The target is ribulose-phosphate 3-epimerase from the Parcubacteria group.

Target sequence: MIEIVPAILPKNFVDLREKLSLVRGLARLVQIDICDDKLNFENGLPFWEDFDFEIDLMIEEPESKLDYFINAGARRIIFHLEITKSLDPSIKKLSGIADIGIALDWVTPVNAVEPFLEKIDTVQVMGIKRIGFQGEPFEESVVDKVAILHDKYPNLAISVDGGVNLKNAPRLIQAGAARLIVGSAIFESDNLQTMIEKFKALQ

Starting minibinder sequence: MIEEVIRELIRFIREVFREHRDDPNFNEFLFMRRLQEFLRTNPTYQREYRRGGRRERQRLVYILRRIAIRLFIEEMRRRRQ

A model of the two together, with the target as the first chain:
């Protein structure tokens, strides 16, 4: 059964709380994107009892921040293979504490994650190009990447993030995605509840 | 074995509640920090965690976390009464 995960890139704590409020009761797992080390959750993530939180952590040297995110309520930390410089020490620090994910850029071959698979809980495949990568057919490549991972590692939970919409979601589900990470398609929709229901109905 | 981990967790959490009985700053963040201490240091938990495969490890962490959160919510409700 596919899980639809709203993705929030918060501008500040107030923005985070507002967006969480909008999906409260509509989704249990939410992803919070952290692109720098300036964000402060003060005394914890809002609505702590109502959500499981995963942190999509796009920071080069995240080790000193991991305890902070866990204490704020994070259930899972996702590192980007291409961004995080000290991946092995960070994974070791979280072992037995939180779920661990690794995200792969759109162009990064799946074999790059294989040395980590026994130490982590999920792989996130990015469906959009990062800065500096142009012209690649992102929908087909993402679907193939998911299928390759699923065929080789059938028990691995695979998330897809970036560019997910109602048109590409059925192919991602058929390829073996366990989770669809959905940002603008949900939060920029006219009705968040209806949009989430449409994604869930694609099962 | 999981039952033993759960018993030790509950005992630890009740001690945390006693330590913070009159602490107006006791909140979710402080509580989760104490839970992290248990997970990093408790030998019974560490052995059980290492024994399992990926799915068992995820379930173990999730179950302990949910128990801990439930106990915290119940305690904070009791303090407000």
């Amino acid at each position: 059964m596919i899980e639809i995960v709203p993705a929030i890139l918060p501008k500040n704590f107030v923005d985070l709380r507002e967006k969480l409020s909008l999906v409260r009761g509509l989704a249990r797992l939410v992803q919070i994107d952290i692109c720098d080390d300036k964000l402060n959750f003060e005394n914890g993530l809002p609505f702590w009892e109502d959500f499981d939180f995963e942190i999509d952590l796009m920071i080069e040297e995240p080790e000193s921040k991991l305890d902070y995110f866990i204490n704020a309520g994070a259930r899972r930390i996702i590192f980007h293979l291409e961004i995080t410089k000290s991946l092995d020490p960070s994974i070791k620090k979280l072992s037995g504490i939180a779920d661990i994910g690794i995200a792969l850029d759109w162009v990064t071959p799946v074999n790059a994650v294989e040395p980590f698979l026994e130490k982590i809980d999920t792989v996130q495949v990015m469906g959009i190009k990062r800065i500096g990568f142009q012209g690649e057919p992102f929908e087909e490549s993402v679907v193939d990447k998911v299928a390759i991972l699923h065929d080789k590692y059938p028990n691995l939970a695979i998330s897809v993030d970036g560019g997910v919409n109602l048109k590409n979601a059925p192919r991602l589900i058929q390829a073996g995605a366990a989770r669809l990470i959905v940002g603008s398609a949900i939060f920029e929709s006219d009705n968040l509840q209806t949009m989430i229901e449409k994604f869930k109905a694609l099962q | 074995m999981i039952e033993e981990v759960i018993r030790e967790l509950i005992r630890f959490i009740r001690e945390v509640f006693r330590e913070h009985r009159d602490d107006p700053n006791f909140n979710e963040f402080l509580f989760m920090r104490r839970l992290q201490e248990f997970l990093r240091t408790n030998p019974t938990y560490q052995r059980e965690y290492r024994r399992g495969g990926r799915r068992e490890r995820q379930r173990l962490v999730y179950i302990l976390r949910r128990i801990a959160i439930r106990l915290f919510i119940e305690e904070m409700r009791r303090r407000r009464q």

Every structure and binding effect described here is a computed prediction, not a measurement.

The first variant makes the substitution Q58→I in binder helix 4, where the glutamine rests against target D121 and hydrogen-bonds to it. It underperforms the starting design in silico. Isoleucine still touches D121 but cannot hydrogen-bond, which probably leaves the carboxylate with a less suitable neighbor.

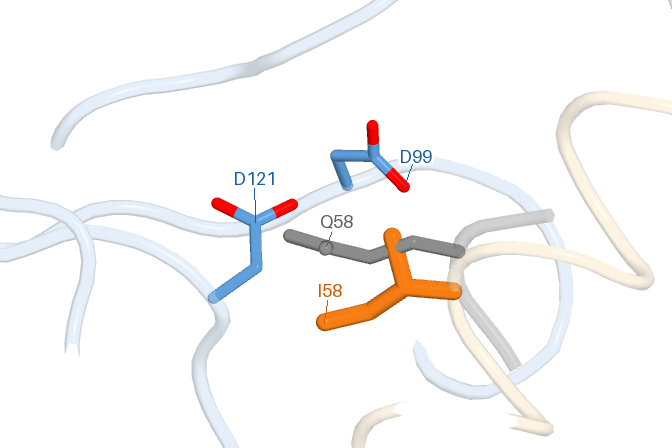
Q58→I beside target D99 and D121, with the old side chain in gray, the new one in orange and target residues in blue. In every panel, a dashed line is a polar contact in that particular model; only those that persist from model to model count as bonds in the text.

L39→Q, in binder helix 2, replaces a leucine that lies against I97 in a target loop. This is predicted to impair binding, so the starting design remains the current lead. The glutamine keeps the I97 contact and adds hydrogen bonds to the backbone of target G96 and I97. These may not repay the cost of stripping water from an amide and giving up a hydrophobic pairing.

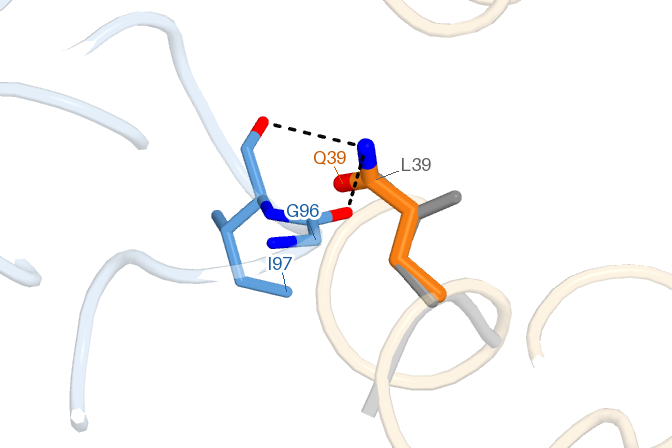
L39→Q with target G96 and I97.

Q58→Y puts an aromatic ring in place of the glutamine bonded to target D121. Predicted affinity decreases. The tyrosine instead contacts target R75 and D99 and hydrogen-bonds to R75, while binder R55 gains a bond to target N155. Both replacements of Q58 forfeit its bond to D121, suggesting that this acid needs a polar partner.

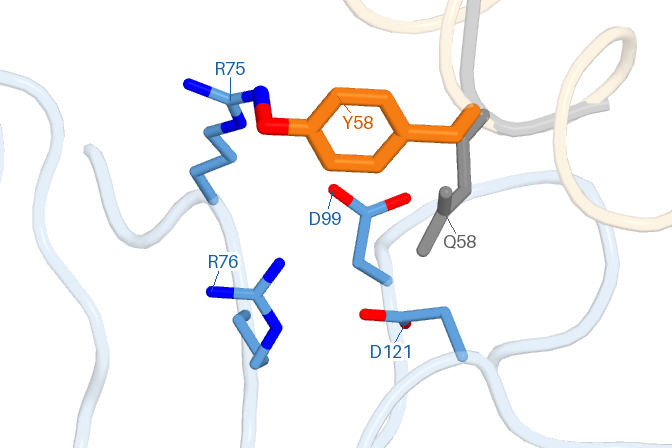
Q58→Y among target R75, R76, D99 and D121.

The next variant combines L39→V and R40→F. Both original residues touch target I97, and R40 also forms a salt bridge with target D67 and a hydrogen bond to the backbone of K93. The pair is predicted to diminish binding. Both new side chains reach I97, as do binder L35 and V61, but the polar links of R40 disappear. Their loss is a plausible cause, although the two substitutions cannot be separated here.

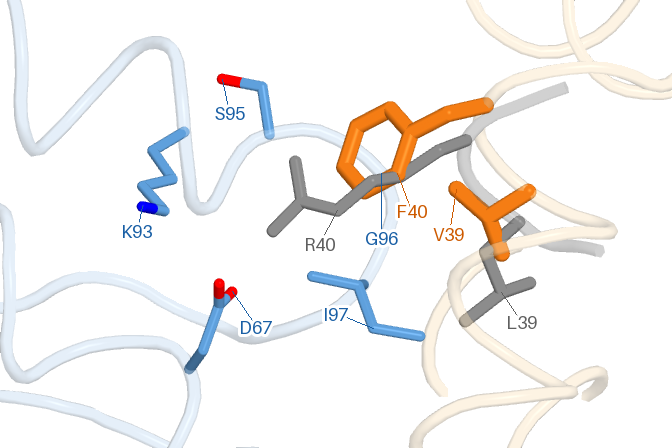
L39→V and R40→F near target D67, K93, S95, G96 and I97.

V61→K and I73→A come together in helix 4, where V61 only grazes target G96 and I97, and I73 sits against target E49. The variant outperforms the starting design in silico and becomes the current lead, with both substitutions carried forward. K61 stretches along target G96 and A98, hydrogen-bonds to the A98 backbone and forms salt bridges with D99 and D121. A73 still touches E49, which gains a salt bridge from binder R77, and binder Y62 bonds to target D52. Lysine seems well matched to an acidic patch, and alanine may make room for R77, but neither can take the credit alone.

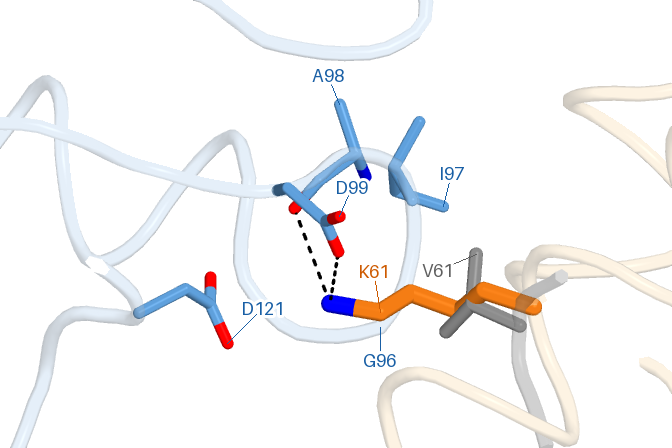
V61→K with target G96, I97, A98, D99 and D121.

In helix 2, M32→F replaces a methionine touching target W48 and N71. The substitution is predicted to improve binding and is kept in the current lead. F32 lies against target N71 and G73, while binder A73 now reaches W48. A rigid, flat ring may fit the surface beside the glycine better than a flexible methionine, apparently enough to offset lost hydrogen bonds from binder R33, Y62 and R65.

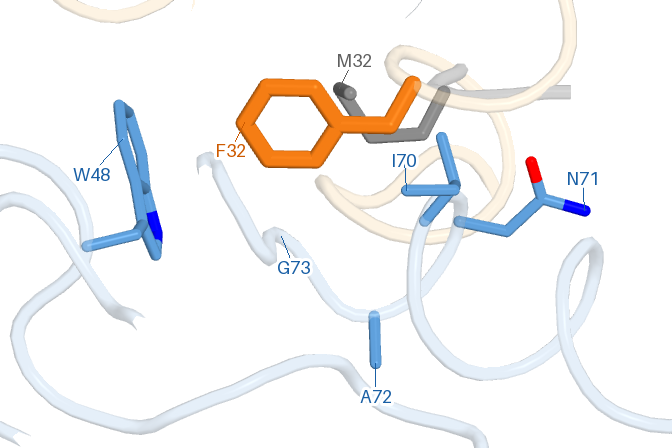
M32→F with target W48, I70, N71, A72 and G73.

L39→I and R65→V alter the leucine against target I97 and a helix 4 arginine that lies along target R75 and hydrogen-bonds to the G73 backbone. Predicted affinity decreases sharply. The variant cannot be placed reliably on the target, so its contacts are unknown. Valine cannot supply the arginine's hydrogen bond, and both new residues are β-branched, which helices tend to disfavor, but either substitution could be responsible.

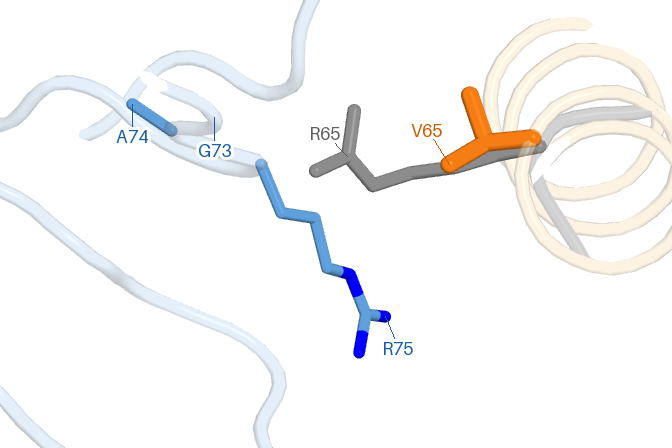
R65→V near target G73, A74 and R75, with the variant superimposed on the current lead's pose.

Q58→I is now tried in the current lead, where the glutamine still hydrogen-bonds to target D121. This time predicted binding is essentially unchanged, and Q58 stays. Isoleucine again touches D121 without bonding to it, while binder R54 gains contact with D121 and Y62 regains its bond to target D52. The likely difference is binder K61, which now gives D121 a charged partner. The cost of a substitution can depend on its neighbors.

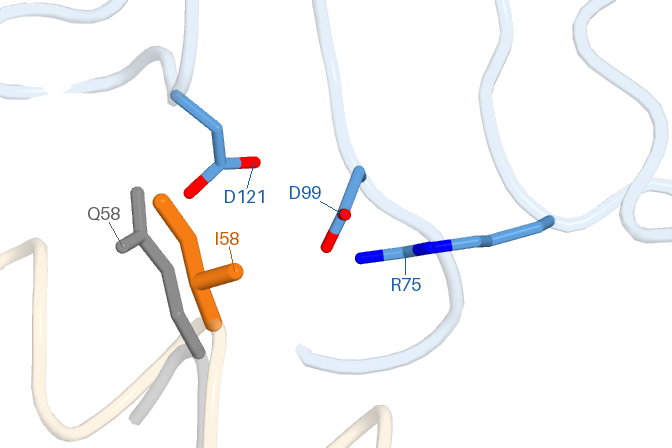
Q58→I with target R75, D99 and D121.

Y49→F removes the hydroxyl from a helix 3 tyrosine that covers target S95 and G96 and hydrogen-bonds to the G96 backbone. The variant performs on a par with the current lead in silico and is not adopted. Phenylalanine covers the same residues, suggesting that the hydroxyl adds little to what the ring provides.

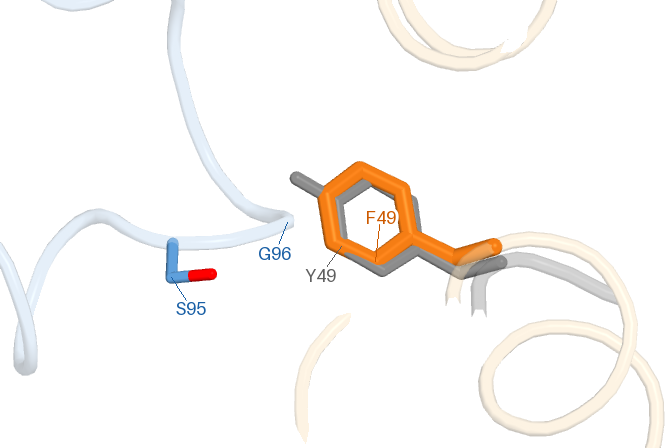
Y49→F over target S95 and G96.

R33→A shortens a helix 2 arginine that leans on target N71. Predicted affinity holds steady, and the current lead stands. Alanine still touches N71, and binder F29 picks up a contact with target N43, so the long, charged side chain appears dispensable.

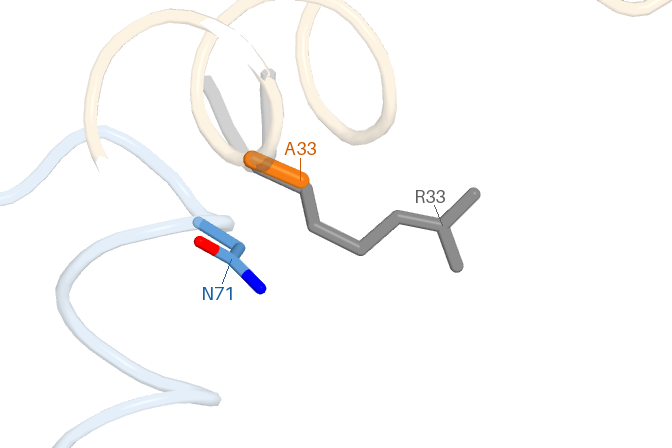
R33→A beside target N71.

I63→V trims a helix 4 residue that has no consistent contact with the target. Predicted binding stays about level, and the substitution is left behind. Valine makes no lasting contact either, as expected for a conservative change off the interface.

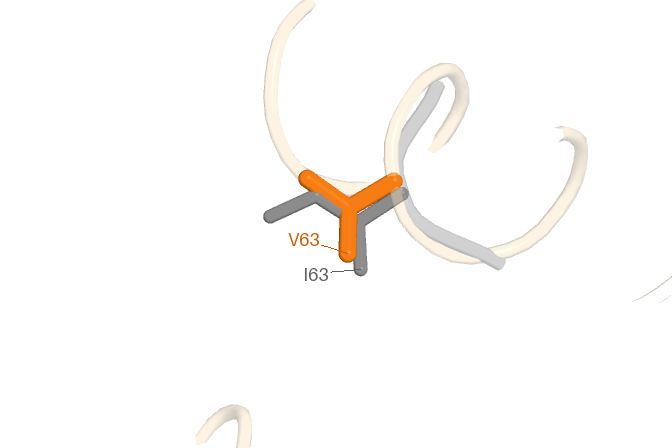
I63→V, with no target residue close enough to be drawn.

F72→W enlarges a helix 4 ring that rests against target W48. The variant underperforms the current lead in silico. W72 keeps that contact and binder F32 also reaches W48, but binder A73 loses touch with W48 and E49, and the salt bridge from binder R77 to E49 breaks. The bulkier ring may push this end of the helix away from the target.

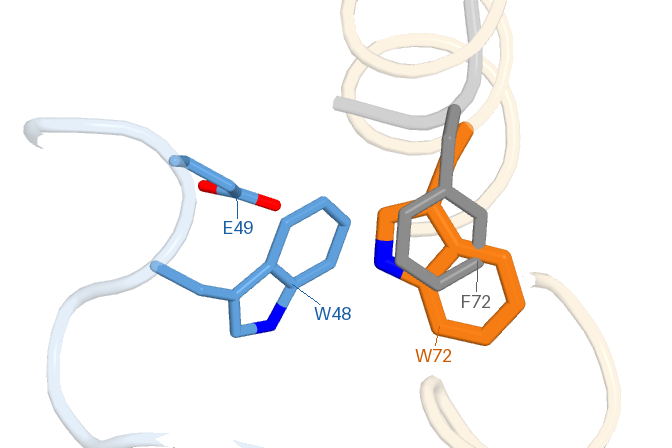
F72→W with target W48 and E49.

R40→M replaces only the arginine that links to target D67 and the K93 backbone and touches I97. The change is predicted to diminish binding. Methionine retains the I97 contact but neither polar link; binder Q36 also loses its bond to target N71, and L39 its contact with I97. Together with the earlier variant containing R40→F, this suggests that a hydrophobic side chain cannot replace the arginine's charged tip.

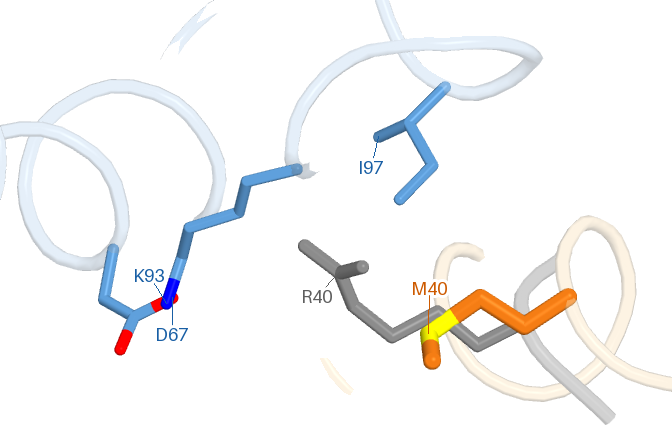
R40→M with target D67, K93 and I97.

F32→M and A73→E change the ring against target N71 and G73 and the alanine against target W48 and E49. Together they are predicted to impair binding severely. M32 returns to its earlier contacts with W48 and N71, while E73 puts a negative charge next to E49, whose salt bridge with binder R77 is lost. Restoring methionine presumably gives back the earlier gain, and charge repulsion probably adds to the damage.

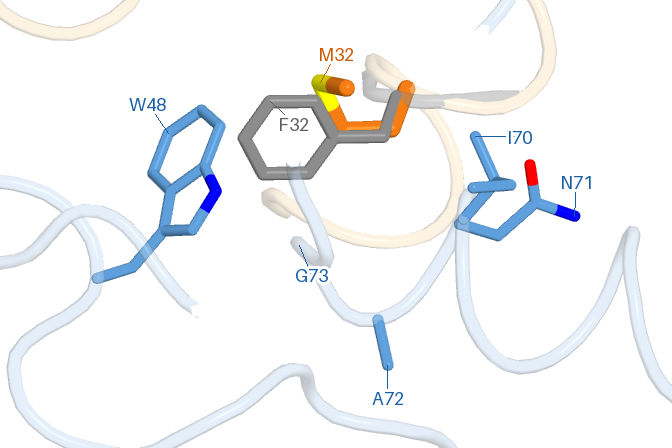
F32→M with target W48, I70, N71, A72 and G73.

Another variant pairs F32→H, at the ring touching target N71 and G73, with R77→Q, at the helix 4 arginine bridging to target E49. Predicted affinity falls relative to the current lead. Histidine keeps the ring's contacts, whereas Q77 has no stable partner on the target. The missing salt bridge is a reasonable explanation, though the smaller, more polar ring could also contribute.

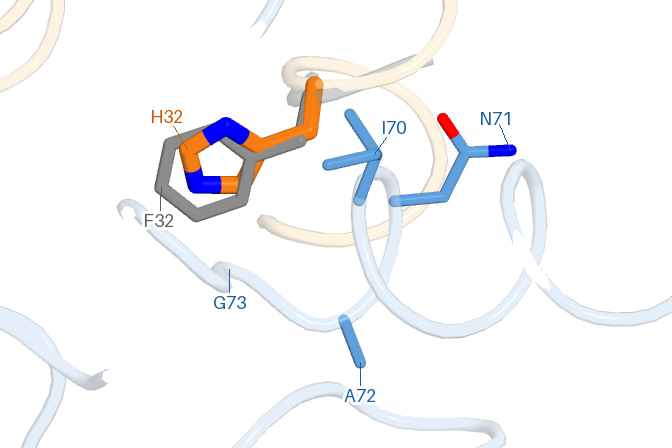
F32→H with target I70, N71, A72 and G73.

Q36→A cuts back a helix 2 glutamine that contacts target I70 and I97 and hydrogen-bonds to N71. In silico, the variant roughly matches the current lead and does not replace it. Alanine only brushes the isoleucines and cannot make the N71 bond, and binder R40 loses its bond to the target K93 backbone. The contacts do not explain why these losses cost so little.

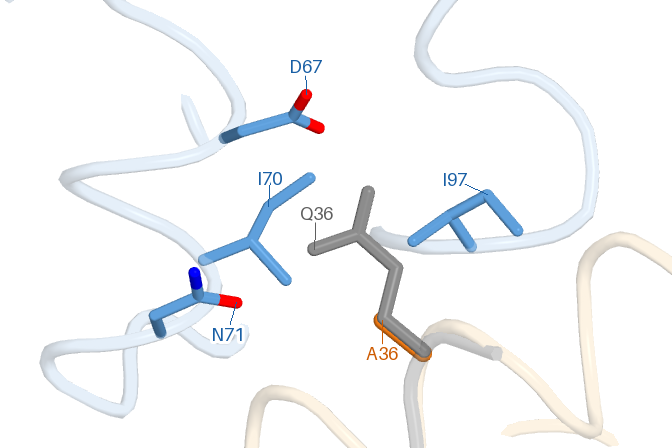
Q36→A with target D67, I70, N71 and I97.

The best design overall carries M32→F, V61→K and I73→A. It greatly outperforms the starting design in silico, and its interface is modelled with confidence.

Final sequence: MIEEVIRELIRFIREVFREHRDDPNFNEFLFFRRLQEFLRTNPTYQREYRRGGRRERQRLKYILRRIAIRLFAEEMRRRRQ

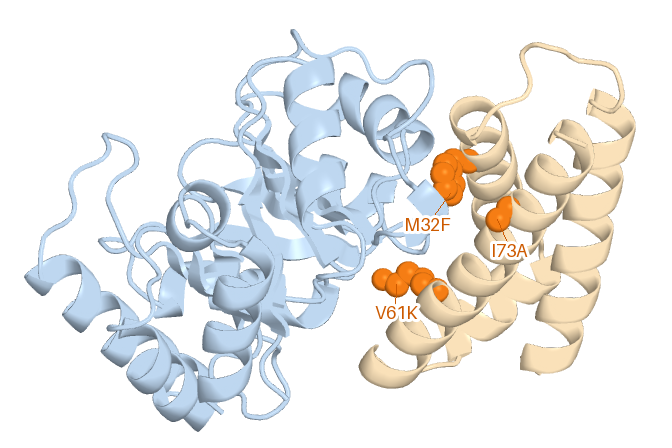
The whole final complex, with the target in pale blue, the binder in pale orange and the side chains that differ from the start as orange spheres.

Against this target, the predictions favor long, positively charged binder side chains facing its acids: R40 at D67, K61 at D99 and D121, and R77 at E49. The evidence is most direct for R40, since positions 61 and 77 change only alongside other substitutions. Between these anchors, the predictions favor hydrophobic residues of the right size: phenylalanine at binder position 32 over target N71 and G73, leucine at 39 against I97, and phenylalanine at 72 against W48. The best design also has a small alanine at 73 and keeps R65 bonded to the target G73 backbone, though neither is tested alone.

Binder positions 33, 36 and 63 tolerate smaller side chains, 49 can lose its hydroxyl, and 58 accepts isoleucine in the design containing K61. The predictions argue against an acid beside target E49, a larger ring at binder position 72, a polar amide at 39, an uncharged hydrophobic residue at 40, and the combination of L39→I with R65→V.